How can an antibody grip a helical surface where small hydrophobic patches lie among arginines and acidic side chains? That is the problem posed by this site on a DUF86 domain-containing protein from Streptosporangiaceae.

Target sequence: MTPKSSTRRDELYLSDIVRSARSIATFLKGVEEDQWLRDEQLQSAVQWKIMNIGEAANGLSEAARARRPEIPWREIRGLRNILAHAYFSVDLGAVWRTSRIDVPVMERQALDLLWLINPEVAKQLETDGGSAGG

Starting antibody Fv: VH: EVKLLESGPGLVAPSESLSITCTISGFSSLINSESWIRQPPGKGLEWLGVIWSSGSINFNSLFKSRLSITRDNSKSQVFLEMDSLQTDDTAMYYCAKSESLYFIDYWGQGTSVTVSS VL: EIVMTQSPKFMSTSIGDRVNITCKATQNINNVLTWYQQKPGQSPQALIFLASKRDTGVPARFTGSGSGTDFTLTINNVKSEDLADYFCLQLGSLPYTFGSGTKLEIK

Predicted starting complex, target first:
């Protein structure tokens, strides 16, 4: 493993977390929990994005995660496995809480770590925050 | 509805060990964690540690050498053990539950522990 | 460890008043802060999470604001049932740390 190659992949995974989190925020804009519980298409879209956050966190190097050890990386990485095995009915209330409470924090944590690793990429991602990144 | 109930020894002699059981009813299947928190008489709250649904544990470094947190999923119980108690370990001890990463949703009623000879 | 400095320690107020309670963190915790109410003889109950979001069933007269390091809980139109201790908890960084608390008394 080379430091440069590993750093580039970490930047991509952190960017994926930020973008997936922003997608969830967009999907849920103006949505109340009772609407959420009735909208199966929205539920599927949000769950897919949460699983993508978990998958991206699983792709991060140990070196990257070690720079912010206070972040509960194991639990964030576990999202992929939990949702991938949600063949049985998933707790939609729990998905809602994760989407409204945890995902916005994960976005900021990923972006803050990206600032440590590559400030130019982080800066571009902050300025792209909804209109240009598309 | 999630409910938590702490059960502890009440009175413990100095230098002995504390063991408290938290029994939890109601369960979520996504992200879960259980924290231990204490409040000494007339003082503020102190977070002691957390056990995550993954089995990972994080401790407050001030207490880390004296603490053990374990869980028995089959009984829906979480356990706090603390060694080498001193009188300043006298406190109300709470277990608390999170159904997310960044918010503690539910608190037990607490169990009082007095460390005295 | 992030230290949460909470003020005031004690406040005596009248029904109908507006009360502000502040917490200041020694480091940036983004918005990952919860306000709790602990009525006499009871365990803590959440009021506000993520700095500004009311928990289910919390009256609209409780509002939270701030981000980064400076946070405020505002109680508008104080009622007699608001007699309690109030404290913040930061969950942005382990170990989680509490503010020292504010005792609110009603005249």
């Amino acid at each position: 493993m080379t430091p440069k190659s590993s750093t580039r992949r970490d930047e991509l995974y952190l960017s994926d977390i930020v973008r997936s989190a922003r997608s969830i925020a967009t999907f849920l804009k103006g949505v109340e929990e009772d609407q959420w519980l009735r909208d199966e298409q929205l539920q599927s879209a949000v769950q897919w994005k949460i699983m993508n956050i978990g998958e991206a966190a699983n792709g991060l190097s140990e070196a990257a995660r070690a720079r912010r050890p206070e972040i509960p990386w194991r639990e964030i990485r576990g999202l992929r496995n939990i949702l991938a095995h949600a063949y049985f009915s998933v707790d939609l209330g729990a998905v809602w809480r994760t989407s409204r409470i945890d995902v916005p924090v994960m976005e900021r944590q990923a972006l803050d770590l990206l600032w440590l690793i590559n400030p130019e990429v982080a800066k571009q991602l902050e300025t792209d925050g909804g209109s240009a990144g598309g | 509805e999630v409910k938590l109930l702490e059960s502890g020894p009440g009175l413990v002699a100095p230098s002995e060990s504390l063991s408290i059981t938290c029994t939890i009813s109601g369960f979520s299947s996504l992200i879960n964690s259980e924290s231990w928190i204490r409040q000494p008489p007339g003082k503020g709250l102190e977070w002691l540690g957390v056990i995550w649904s993954s089995g990972s544990i994080n401790f407050n470094s001030l207490f880390k050498s004296r603490l053990s947190i374990t869980r028995d999923n089959s009984k829906s119980q979480v356990f706090l053990e603390m060694d080498s108690l001193q009188t300043d370990d006298t406190a109300m001890y709470y277990c608390a539950k999170s159904e997310s990463l960044y918010f503690i949703d539910y608190w037990g009623q607490g169990t009082s522990v007095t460390v005295s000879s | 460890e992030i230290v949460m400095t909470q003020s005031p320690k004690f406040m005596s107020t009248s029904i109908g008043d507006r009360v502000n309670i502040t917490c200041k963190a020694t480091q940036n915790i983004n918005n990952v802060l919860t306000w709790y109410q602990q009525k006499p003889g009871q365990s803590p109950q959440a009021l506000i999470f993520l700095a500004s979001k009311r928990d289910t069933g919390v009256p609209a007269r409780f509002t939270g604001s701030g981000s980064g390091t400076d946070f405020t809980l505002t109680i508008n139109n104080v009622k007699s049932e608001d007699l309690a201790d109030y404290f913040c908890l930061q969950l942005g960084s382990l170990p989680y740390t509490f503010g020292s608390g504010t005792k609110l008394e009603i005249k």

Binder residues are marked heavy or light, and all others belong to the target. Numbering is sequential along each chain. Every structure and binding change here is computed from modelled interfaces, not measured.

What happens with arginine in place of light Asn30?

Prediction: A large loss. In CDR-L1, the asparagine rests against target Arg108. The variant cannot be placed reliably, but repulsion between two arginines is a plausible cause. The starting design remains the running best.

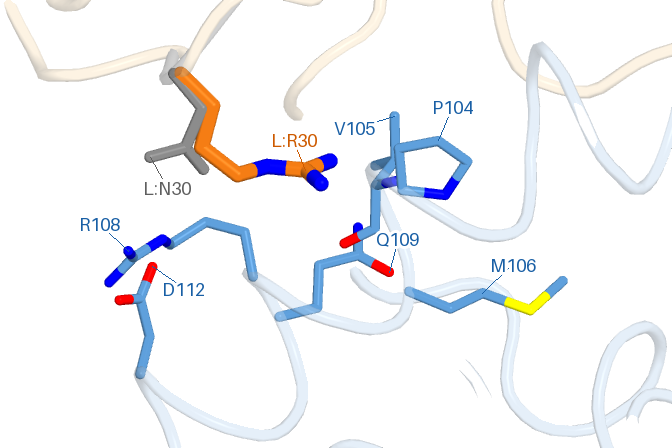
Arginine (orange) in place of light Asn30 (gray), overlaid on the earlier pose near target Arg108 and Asp112 (blue). Each close-up shows one of several predicted models, with close polar atoms joined by dashes; some don't hold up in repeat predictions, and the text doesn't count them.

How does the design fare with glycine in place of heavy Ser54 and alanine in place of heavy Tyr102?

Prediction: It is expected to be a much weaker binder. The CDR-H2 serine hydrogen-bonds to target Glu75, while the CDR-H3 tyrosine covers Pro72 and Val105 and bonds to Asp102 and Gln109. No dependable structure emerges, and neither edit can be blamed alone. Both are dropped.

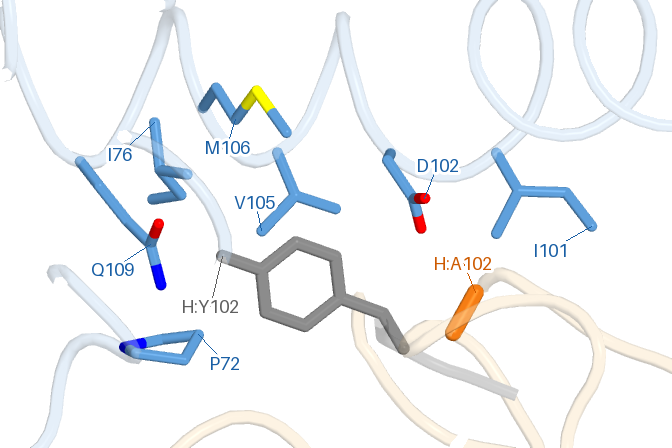
Alanine in place of heavy Tyr102, overlaid on the earlier pose near target Pro72, Asp102, Val105 and Gln109.

What does histidine in place of heavy Trp52 do?

Prediction: It is expected to reduce affinity, so tryptophan stays. This CDR-H2 ring lies against target Pro72 and Glu75. A smaller, more polar ring probably covers the proline less well, though its position is uncertain.

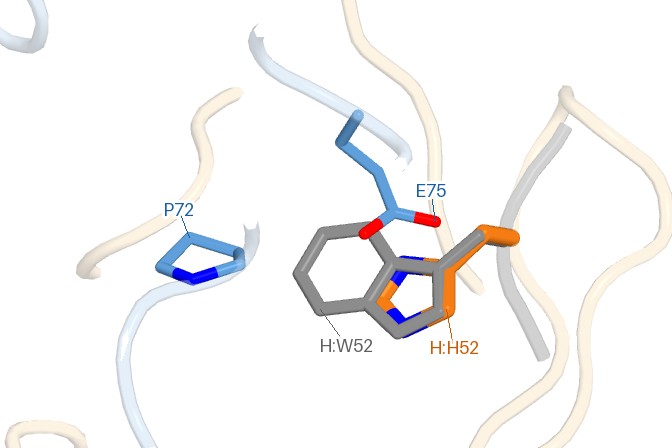
Histidine in place of heavy Trp52, with target Pro72 and Glu75.

What about arginine in place of light Lys53, with asparagine in place of light Gly92?

Prediction: The calculation strongly disfavors the pair. The CDR-L2 lysine sits near the like charge of target Arg100, and the CDR-L3 glycine grazes Glu70 and Gln109. With no trustworthy model of the new complex, these contacts leave the result unexplained. The running best is unchanged.

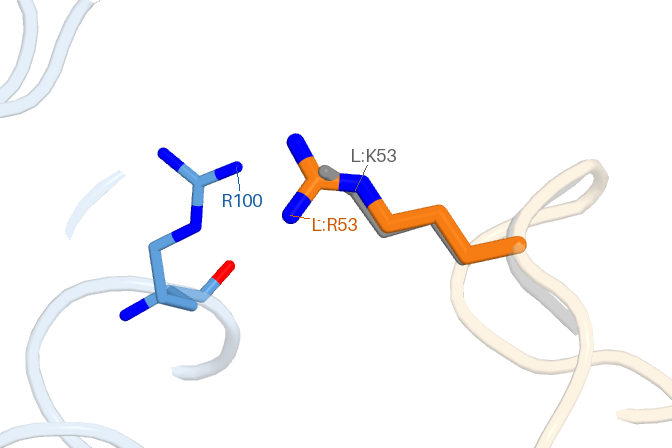
Arginine in place of light Lys53, overlaid on the earlier pose near target Arg100.

What follows from asparagine in place of heavy Ser53, glutamine in place of heavy Glu99 and asparagine in place of light Gly92?

Prediction: A predicted gain, and all three edits carry forward. In CDR-H3, glutamine settles against target Arg97, which the glutamate only brushes. Heavy Asn53 just reaches Glu75, where serine has no lasting contact, and light Asn92 still skims Glu70. The glutamine's closer fit may help, but this step cannot assign credit.

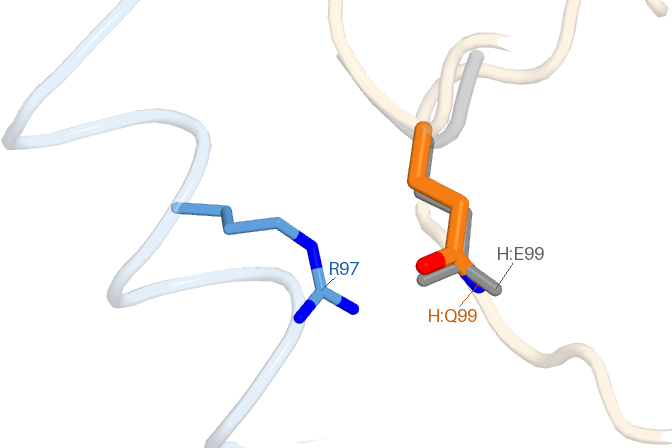
Glutamine in place of heavy Glu99, with target Arg97.

On this background, what is the effect of alanine in place of heavy Tyr102 alone?

Prediction: It is expected to enhance affinity, and joins the running best. Alanine gives up the tyrosine's hydrogen bonds and only grazes target Ile101, Asp102 and Val105. Neighboring heavy Leu101 leaves Glu75 and gains Val105 and Met106, light Leu94 meets Glu70, and heavy Leu30 loses Ile82 and Leu83. Removing the ring may give heavy Leu101 room to reach hydrophobic partners that suit it better.

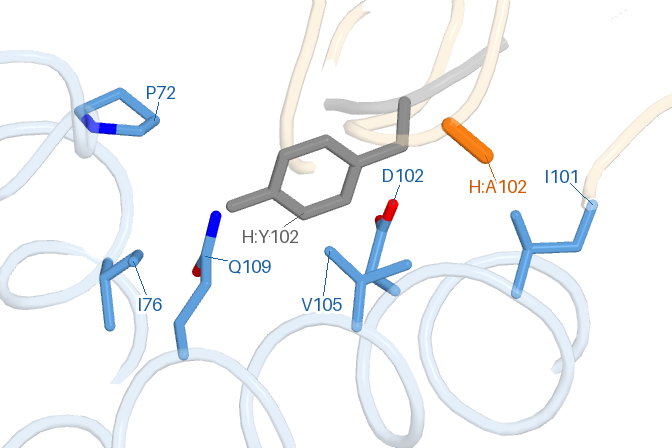
Alanine in place of heavy Tyr102, with target Pro72, Ile101, Asp102 and Val105.

What comes of phenylalanine in place of heavy Ile31, asparagine in place of heavy Ser54 and alanine in place of heavy Gly55?

Prediction: A large predicted loss, so none is kept. The CDR-H1 isoleucine touches target Glu75 and Leu79, the serine bonds to Glu75, and the glycine has no stable contact. All three edits add bulk, which might crowd this region, but the variant's placement is too uncertain to tell.

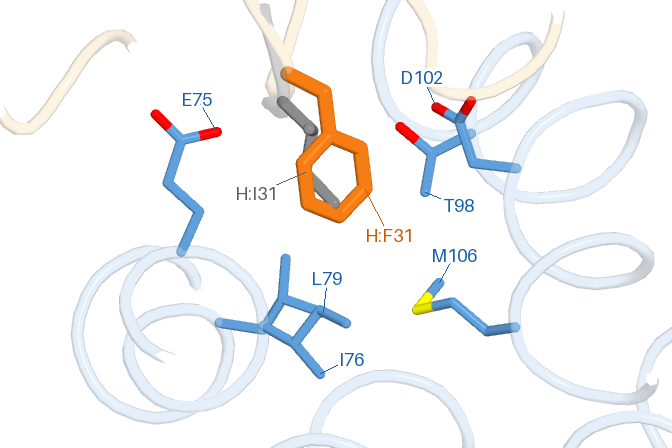
Phenylalanine in place of heavy Ile31, with target Glu75, Ile76 and Leu79.

How do methionine in place of heavy Asp105 and glutamine in place of light Asn30 compare with the running best?

Prediction: Together they are expected to reduce affinity sharply, and are set aside. The CDR-H3 aspartate forms a salt bridge with target Arg97, while the asparagine lies against Arg108 and now bonds to Asp112. Methionine has no charge and glutamine moves the amide farther out, but without a reliable pose their effects remain unresolved.

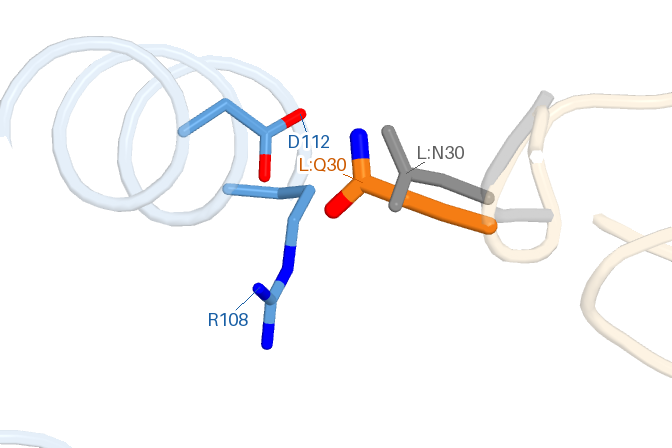
Glutamine in place of light Asn30, overlaid on the earlier pose near target Arg108 and Asp112.

What if the only edit is asparagine in place of heavy Asp105?

Prediction: Computed binding is about level, and aspartate stays. The neutral amide loses the salt bridge to target Arg97 and finds no lasting replacement. That bridge apparently adds little, perhaps because pairing charges costs them favorable interactions with water.

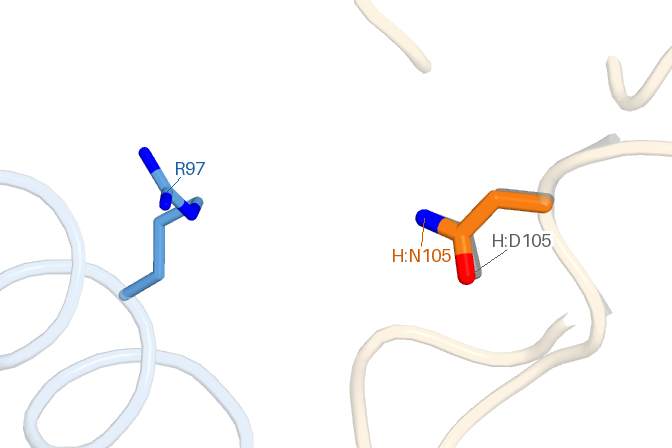
Asparagine in place of heavy Asp105, with target Arg97.

What results from lysine in place of heavy Ser100 and asparagine in place of heavy Leu101?

Prediction: A far weaker binder is expected, and the edits are discarded. The serine skims target Arg97, Ile101 and Asp102, while the leucine nestles among Pro72, Asp102, Val105 and Met106. The new geometry is uncertain, but an amide may suit that largely nonpolar patch poorly, and lysine may repel Arg97.

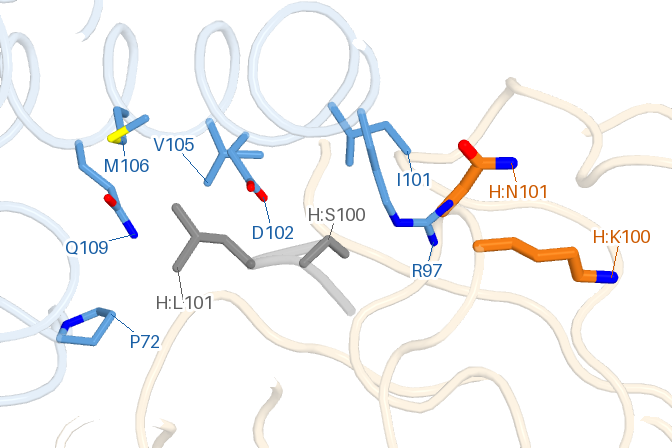
Lysine in place of heavy Ser100 and asparagine in place of heavy Leu101, overlaid on the earlier pose near target Arg97, Val105 and Met106.

What happens with aspartate in place of heavy Ser54 and alanine in place of heavy Gly55?

Prediction: This step is heavily disfavored by the calculation and is not kept. Aspartate gains a salt bridge to target Arg74, but trades the serine's hydrogen bonds to Glu75 for a close approach of like charges. Heavy Asn53 picks up a backbone hydrogen bond with Glu75, while alanine, like the glycine, has no steady partner. Repulsion may outweigh the new bonds, or the added methyl may strain the loop.

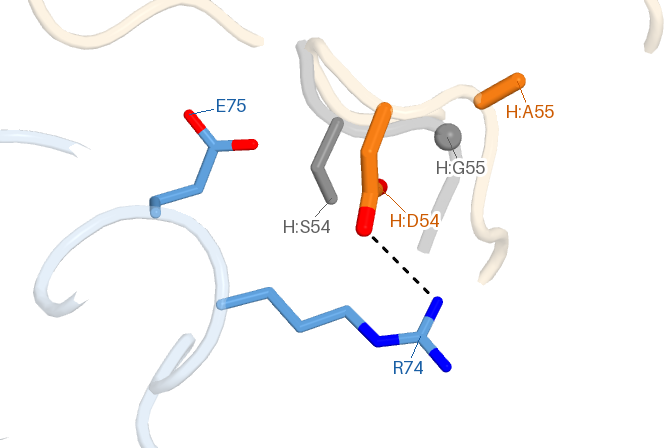
Aspartate in place of heavy Ser54 and alanine in place of heavy Gly55, with target Arg74 and Glu75.

How about glycine in place of heavy Ser54 and arginine in place of light Lys53?

Prediction: This is expected to be a stronger binder, and becomes the running best. Glycine gives up the serine's side-chain bond but makes backbone hydrogen bonds with target Arg74 and Glu75. Heavy Gly55 also bonds to Glu75, heavy Ile31 gains Ile76, and heavy Leu30 regains Ile82. The arginine bonds to the backbone of Arg100, whereas the lysine by now has no steady contact.

A more pliable loop and a longer hydrogen-bond donor may both contribute. Each edit also appears in an earlier, strongly disfavored pair, so its value seems to depend on the surrounding sequence.

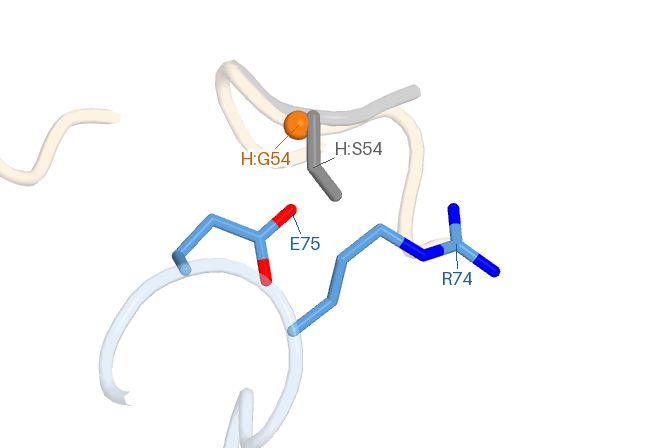
Glycine in place of heavy Ser54, with target Arg74 and Glu75.

What do tyrosine in place of light Asn30, leucine in place of light Val32 and lysine in place of light Arg53 do?

Prediction: Expected affinity is essentially unchanged, so the running best stands. Tyrosine keeps the hydrogen bond to target Asp112 and leans on it instead of Arg108. Leucine reaches Val105, which the valine no longer holds, and lysine loses the bond to Arg100. Heavy Gln99 adds a backbone bond with Arg97, while heavy Leu30 releases Ile82 and heavy Ser100 releases Ile101. These changes may cancel.

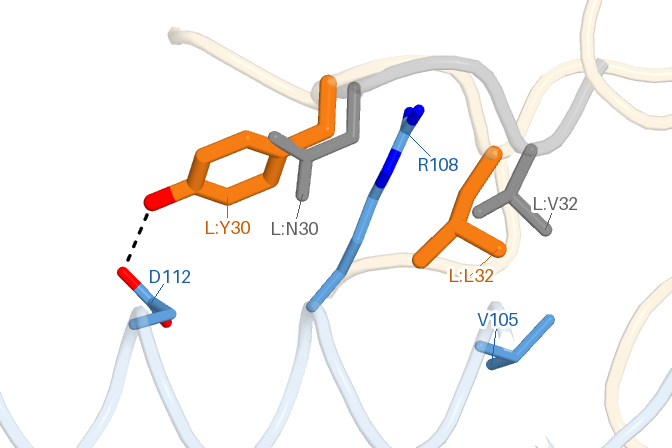
Tyrosine in place of light Asn30 and leucine in place of light Val32, with target Val105, Arg108 and Asp112.

What is the effect of asparagine in place of heavy Ser56 and tryptophan in place of light Arg53?

Prediction: A large loss is computed, and neither edit is retained. The CDR-H2 serine bonds to target Glu75 through backbone and side chain, whereas asparagine merely brushes Pro72, Arg74 and Glu75. Tryptophan rests on Arg100 without the arginine's hydrogen bond. Heavy Leu30 also loses Ile82, and light Leu50 loses Val105. The added bulk seems a poor exchange for well-placed hydrogen bonds.

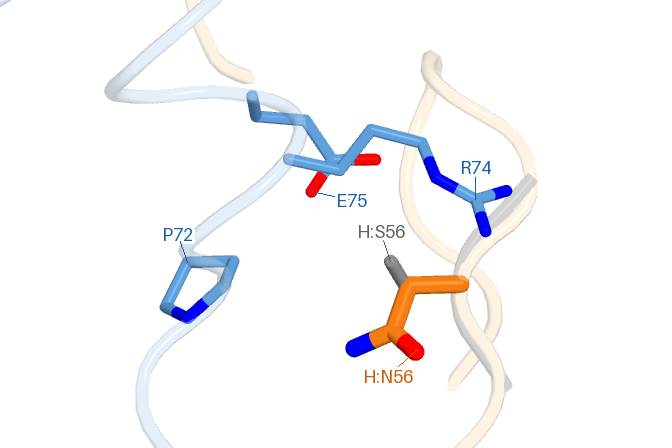
Asparagine in place of heavy Ser56, with target Pro72, Arg74 and Glu75.

Which design is best overall?

It carries heavy Asn53, Gly54, Gln99 and Ala102 with light Arg53 and Asn92, and is expected to be a much stronger binder than the start, with a confidently modelled interface.

Final sequence: VH: EVKLLESGPGLVAPSESLSITCTISGFSSLINSESWIRQPPGKGLEWLGVIWNGGSINFNSLFKSRLSITRDNSKSQVFLEMDSLQTDDTAMYYCAKSQSLAFIDYWGQGTSVTVSS VL: EIVMTQSPKFMSTSIGDRVNITCKATQNINNVLTWYQQKPGQSPQALIFLASRRDTGVPARFTGSGSGTDFTLTINNVKSEDLADYFCLQLNSLPYTFGSGTKLEIK

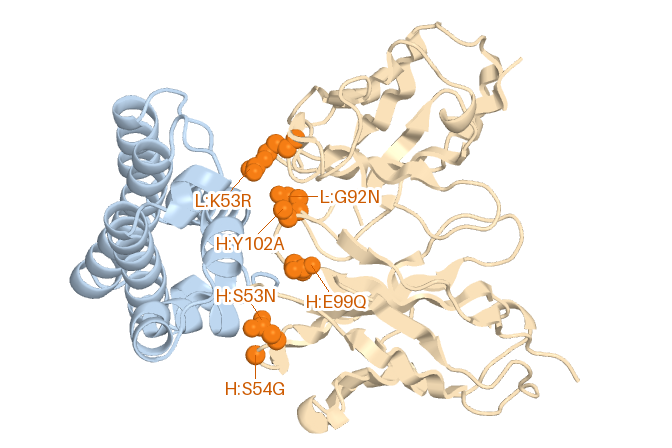
The final complex, with the target pale blue, the binder pale orange and side chains that differ from the start as orange spheres.

What does this target want from a binder?

The predictions favor hydrophobic side chains on its nonpolar patches: heavy Leu30 and Ile31 around target Leu79, heavy Trp52 on Pro72, heavy Leu101 against Val105 and Met106, and light Phe49 and Leu50 on target Ile101 and Val105. They also favor small residues at heavy 54 to 56 that hydrogen-bond to Glu75, and a neutral hydrogen-bonding residue at light 30 facing Asp112. In this background they prefer alanine at heavy 102 and accommodate glutamine at heavy 99 and arginine at light 53, while the charge at heavy 105 appears dispensable.

They disfavor arginine at light 30, histidine at heavy 52, and combinations that enlarge heavy 54 to 56, put an acid beside target Glu75 or make heavy 101 polar. A salt bridge alone does not ensure a predicted gain, and an edit disfavored in one combination can be favored in another.